# Exploring substitutions in a minibinder for acylphosphatase

The starting design was a helical minibinder of 87 residues, modelled against an acylphosphatase from Actinomycetes. All structures and outcomes described here were computed, not measured.

Target sequence: MSDTEPADLAASPVRLTAWVHGHVQGVGFRWATRTKALDFGLVGFASNYPDGRVLVVAEGREDATDALLAWLRSGDTPGRVDTVVDSVTGPRGGYDGFDTR

Starting design: SEEEKERRRKELQKAFEEYKKKLEEAKKKNPLFSEATYKVLKGLLEAIKRIMGVDFDPEDIIQDNKQKTVSEVIENAKGNVNWLLRQ

Backbone model:
């Protein structure tokens, strides 16, 4: 019933950009992030940075990016996430799946 | 089934303890990431894939660990296994 109402009318795709701080490299974090993102129907990538952060970029439905962000903050990730600094913007496009870089 | 999941968890815990011992022996020889450490870590990651049915590429995880000490490799592997045990 309510399932038909908001998804089509409200849904413009969004781009989540999340800088993930913590013990998140070498623990399977990017793979787990890819797995979750694909389960949520998101495309984009997760990338290690030399300073120990992981950059997560995810594009798709706003509710799916919200779910991914909630998971990143949930304590239910590989390793340990201390802080996530995020922003949401319009999508750039050009992603086919979810990559680990 | 829940019984099968518990069997897989016990198998993963046992495999981790066996490979942890091998990483500790590698650490005694060389506290830095070495060929011996590479071989043991790859064996562990392949065992994880087989036991849990997951599709990560072991070489991606190994690459993330090449600049780490063996102590750090052990802790990183523990973090991965602990997360998988919670799933």

The binder's Val54, Asp55 and Phe56, in a loop, gathered around the target's Trp31 together with Trp83 and Leu84 from helix 4. Asp64 and Asn65 in helix 3, and Asn76 and Asn80 in helix 4, met the target loop containing Gly26 and Val27. Near the binder's end, Trp83 and Arg86 reached another target loop, around Asp76 and Thr77.

## I61L + W83V + Q87H

Predicted binding deteriorated sharply after I61L + W83V + Q87H, and the candidate could not be placed reliably on the target. Binder residues Ile61 and Gln87 had made only glancing contacts, whereas Trp83 had rested against the target's Trp31, Ala32, Thr77 and Pro78 and hydrogen-bonded to the Asp76 backbone. Losing that broad ring was the likeliest cause, though it was not tested alone.

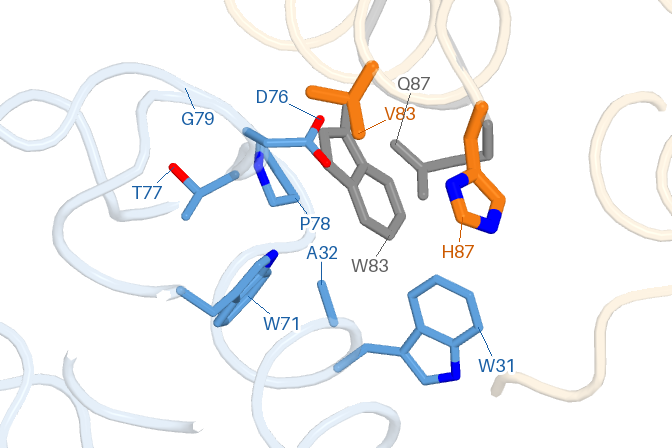
W83V + Q87H laid onto the earlier design's pose, with old side chains gray, new ones orange, and target residues including Trp31, Asp76 and Pro78 blue. Only one of the repeated predictions is pictured each time, with dashes for its possible hydrogen bonds; some don't hold up in repeat predictions, and the text doesn't count them.

## N80F

N80F seemed to help predicted binding greatly. In helix 4, Asn80 had contacted only the target's Val27, while phenylalanine also reached Gly28 and Trp31. A nonpolar side chain probably suited this greasy patch better than an amide, which is costly to pull out of water. This candidate became the best design so far.

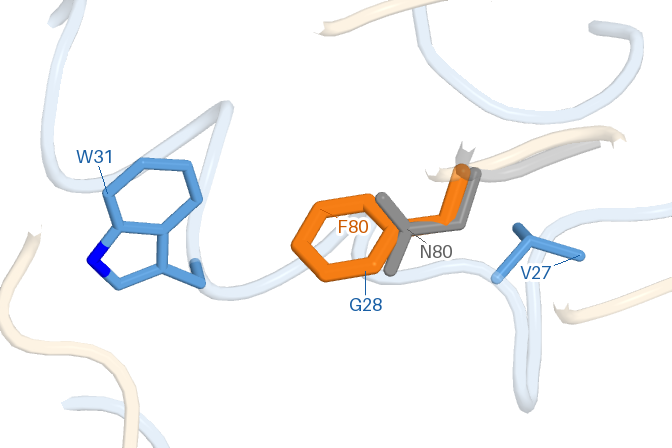
N80F with the target's Val27, Gly28 and Trp31.

## A47K + A77M + W83Y

After A47K + A77M + W83Y, the binder showed a predicted gain in affinity over the best design so far. Position 47 in helix 2 still made no lasting contact, and Met77 in helix 4 just grazed the target's Gly26.

Tyr83 gave up tryptophan's Trp31 contact and backbone hydrogen bond but lay against the target's Ala32, Asp76, Thr77 and Pro78. The binder's Arg86 also picked up a hydrogen bond to the Thr77 backbone, as in the starting design. No single substitution could be credited, and all three were carried forward.

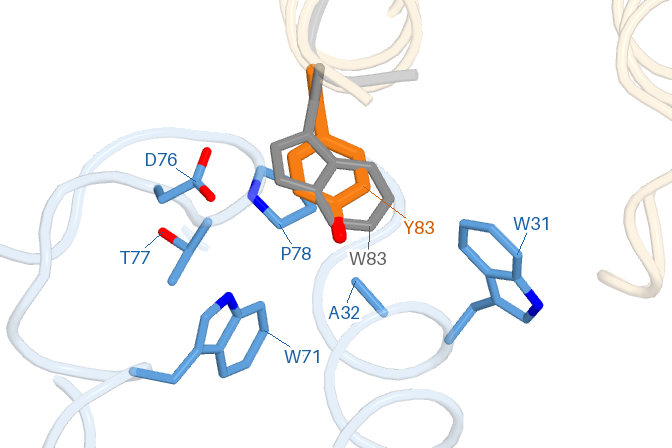
W83Y with target residues including Trp31, Ala32, Asp76 and Pro78.

## Y83T

Modelled binding fell steeply after Y83T, so tyrosine stayed. Threonine kept the contact with the target's Pro78 but lost Ala32, Asp76 and Thr77. A new hydrogen bond from the binder's Arg86 to the Asp76 backbone did not compensate, suggesting that position 83 needed a ring's reach.

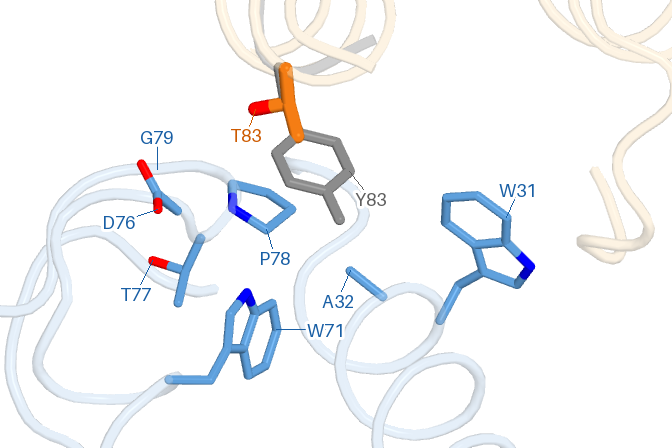
Y83T with target residues including Ala32, Asp76, Thr77 and Pro78.

## N76T + Y83L + Q87H

N76T + Y83L + Q87H appeared to hurt predicted binding badly, leaving no trustworthy bound arrangement. Along with the Tyr83 ring and the peripheral Gln87, the binder lost Asn76, which had hydrogen-bonded to the target's His23 and leaned on Gly26 and Val27. Either helix 4 substitution could plausibly have done the damage. None of the three was kept.

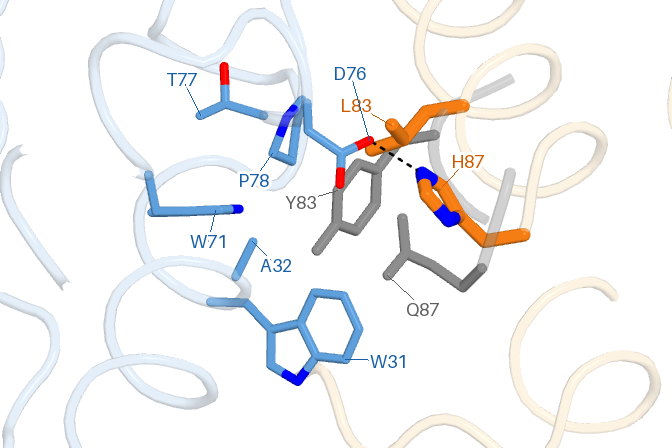
Y83L + Q87H with target residues including Ala32, Asp76 and Pro78.

## D60L + F80Y + R86V

With D60L + F80Y + R86V, the binder showed a large loss in expected affinity, and the candidate was dropped. Leu60 in helix 3 sat more firmly against the target's Arg30 and Thr100 than aspartate had. However, Tyr80 lost the target's Trp31, and Val86 could not replace arginine's salt bridge to Asp76 or its hydrogen bond to Thr77.

The binder's Val54 and Asp55 also let go of Trp31, and Asp55 lost a salt bridge to the target's Arg34. The blame could not be pinned on one substitution.

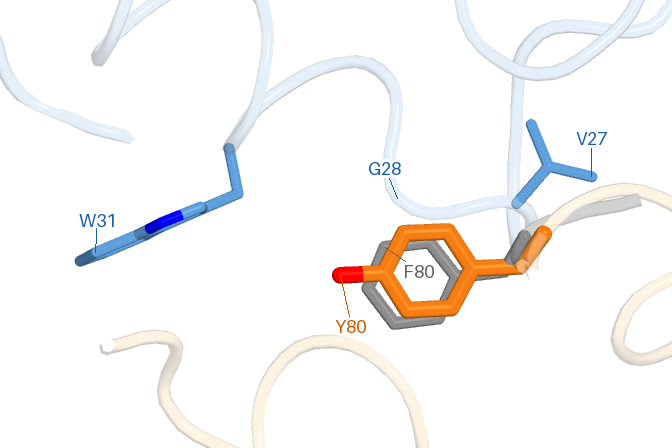
F80Y with the target's Val27, Gly28 and Trp31.

## D64L

Computed binding deteriorated after D64L, so aspartate stayed. In helix 3, Asp64 had formed a salt bridge with the target's Arg30 and a hydrogen bond with Asn48. Leucine touched Gly26 and Asn48 but could supply neither polar interaction, which probably explained the loss.

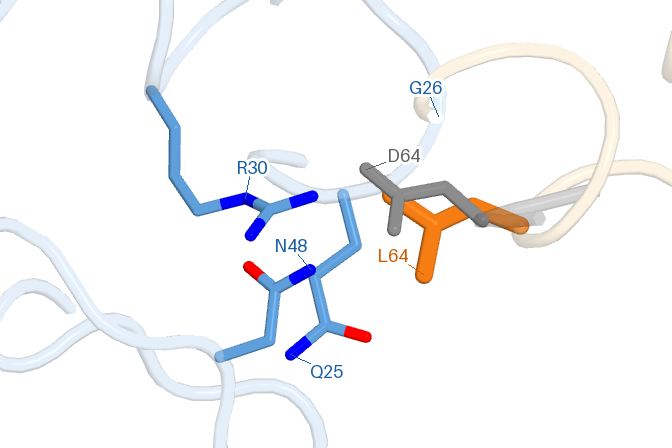
D64L with the target's Gln25, Gly26, Arg30 and Asn48.

## N65Q

N65Q looked very damaging to predicted binding and was discarded. Both amides hydrogen-bonded from helix 3 to the backbone of the target's Gly26, so the contacts did not explain the drop. Glutamine's extra length may have made the same bond harder to accommodate.

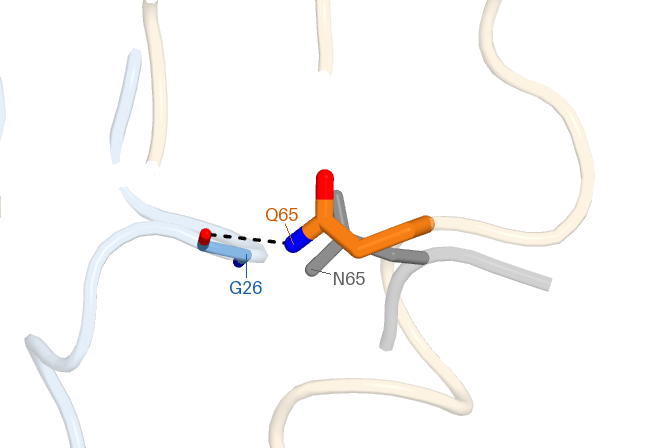
N65Q with the target's Gly26.

## I61M

After I61M, predicted affinity was on a par with the best design so far. Ile61 in helix 3 had brushed the target's Gly26 and Gly28, and the more flexible methionine settled against Gly28. That closer contact brought no evident benefit, and isoleucine remained.

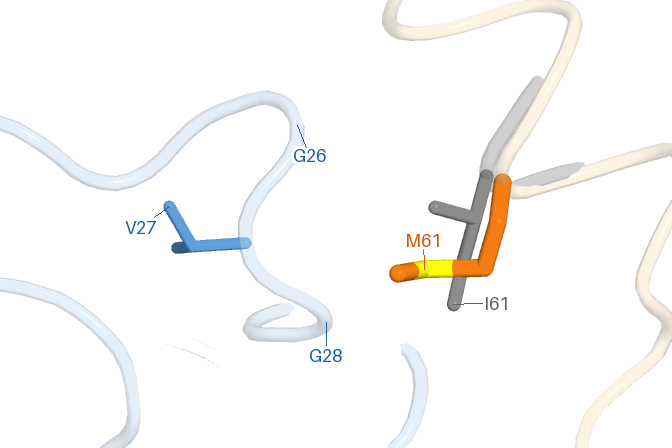
I61M with the target's Gly26, Val27 and Gly28.

## V54Y

Modelled binding remained comparable after V54Y, which was not adopted. Both side chains lay against the target's Trp31 from the binder's loop, and the larger ring found no new partner.

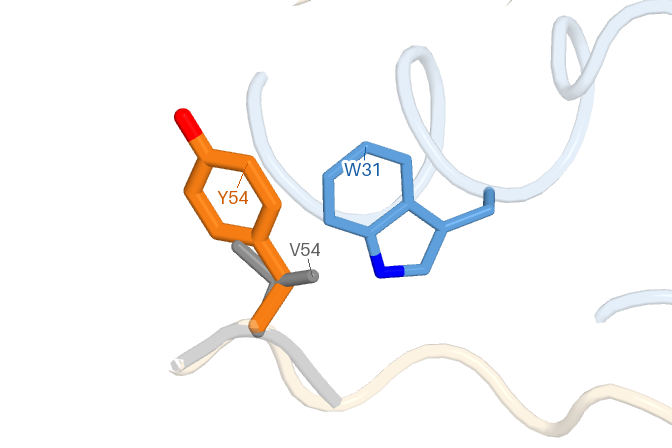
V54Y with the target's Trp31.

## L84W

L84W seemed to weaken predicted binding severely, so leucine stayed. Tryptophan still met the target's Trp31, but Phe80, a turn away on the binder's helix 4, lost its own contact with that residue. The bulkier ring may have crowded an already filled space.

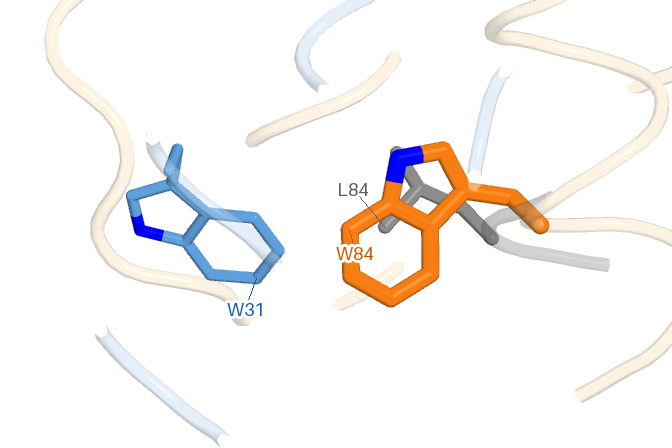
L84W with the target's Trp31.

## E72Q

After E72Q, expected affinity roughly matched the best design so far. Neither glutamate nor glutamine at this helix 4 position engaged the target consistently, so the charge probably mattered little. The substitution was left out.

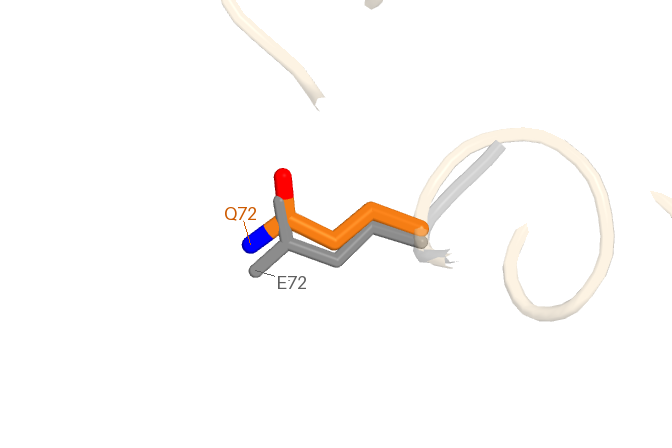
E72Q, with no target residue near enough to be drawn.

## D60T

Computed binding held about level after D60T, which was not kept. Asp60 had only skimmed the target's Arg30 and Thr100, and threonine skimmed Arg30 alone, consistent with a tolerant spot at the interface's edge.

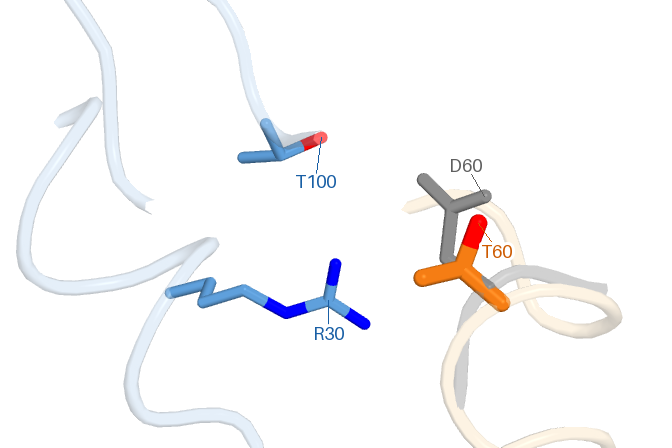
D60T with the target's Arg30 and Thr100.

## F16Y + L32F + F80L

F16Y + L32F + F80L appeared neutral for predicted binding and was not carried forward. Binder positions 16, in helix 1, and 32, in a loop, made no persistent target contact before or after. Leu80 kept the target's Val27 but lost Gly28 and Trp31, while the binder's Tyr83 gained contact with Trp31. That compensation, together with leucine's nonpolar character, may have covered for the missing ring.

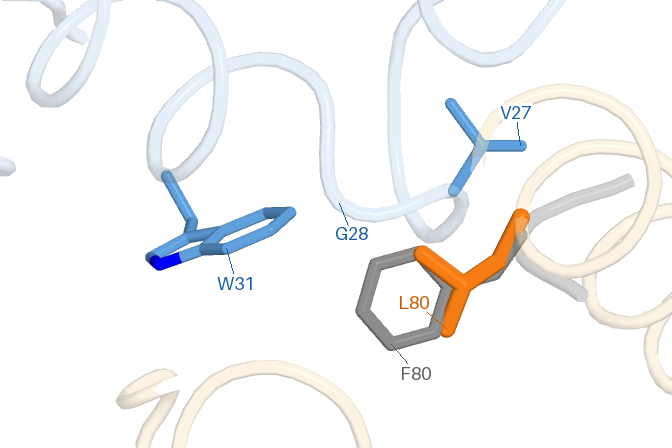
F80L with the target's Val27, Gly28 and Trp31.

## F56V

With F56V, the binder showed about the same predicted affinity as the best design so far. Valine still reached the target's Trp31 from the loop, and the binder's Ile61 gained a firmer contact with Gly28. An aromatic ring seemed dispensable here, though phenylalanine was retained.

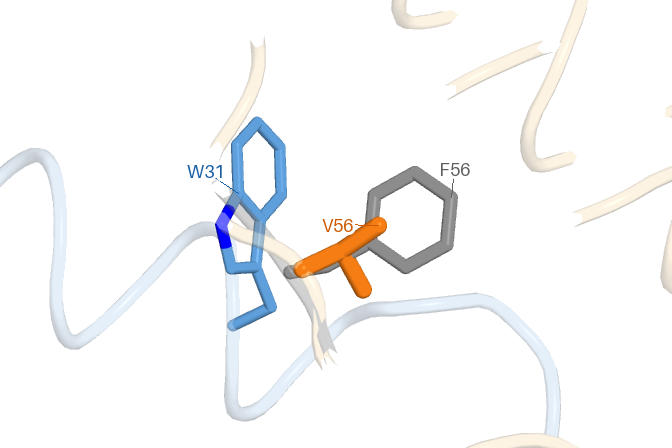
F56V with the target's Trp31.

## G79L

Predicted binding improved after G79L, which was kept. The binder's Gly79 in helix 4 had no side chain to offer, whereas leucine reached His23, Val27 and the target's own Gly79. It probably filled unused space, and may also have steadied the helix, since leucine favors helices more than glycine does.

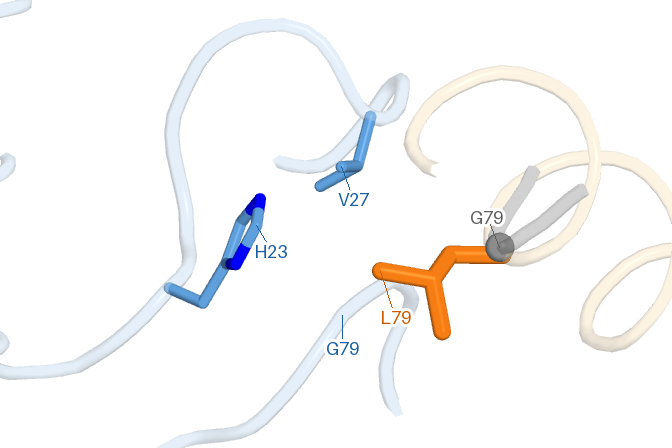
G79L with the target's His23, Val27 and Gly79.

## The final design

The best design overall carried A47K + A77M + G79L + N80F + W83Y. Its predicted binding was far better than that of the starting design, and its interface was modelled with confidence.

Final sequence: SEEEKERRRKELQKAFEEYKKKLEEAKKKNPLFSEATYKVLKGLLEKIKRIMGVDFDPEDIIQDNKQKTVSEVIENMKLFVNYLLRQ

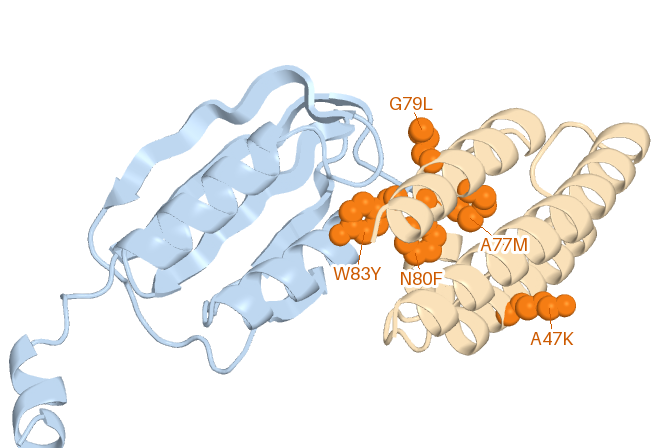
The whole final complex, with the target pale blue, the binder pale orange, and side chains that differ from the start as orange spheres.

## What this target wants from a binder

The predictions favored a largely nonpolar face on helix 4. That meant leucine at 79 against the target's His23 and Val27, phenylalanine at 80 across Val27, Gly28 and Trp31, and leucine at 84 beside Trp31. Leucine at 80 was tolerated in one combination. Position 83 did best with an aromatic ring spanning the target's Ala32 and its Asp76 to Pro78 loop.

Around that face, the predictions favored short polar side chains: aspartate at 64 for the target's Arg30 and Asn48, and asparagine at 65 for the Gly26 backbone. The binder's Asp55, Asn76 and Arg86 also made polar contacts that seemed worth preserving, though none was tested alone. Positions 54, 56, 60, 61 and 72 accepted the single substitutions tried without gain.

The changes to avoid, by these predictions, were shrinking position 83, putting tryptophan at 84, making 64 nonpolar and lengthening 65.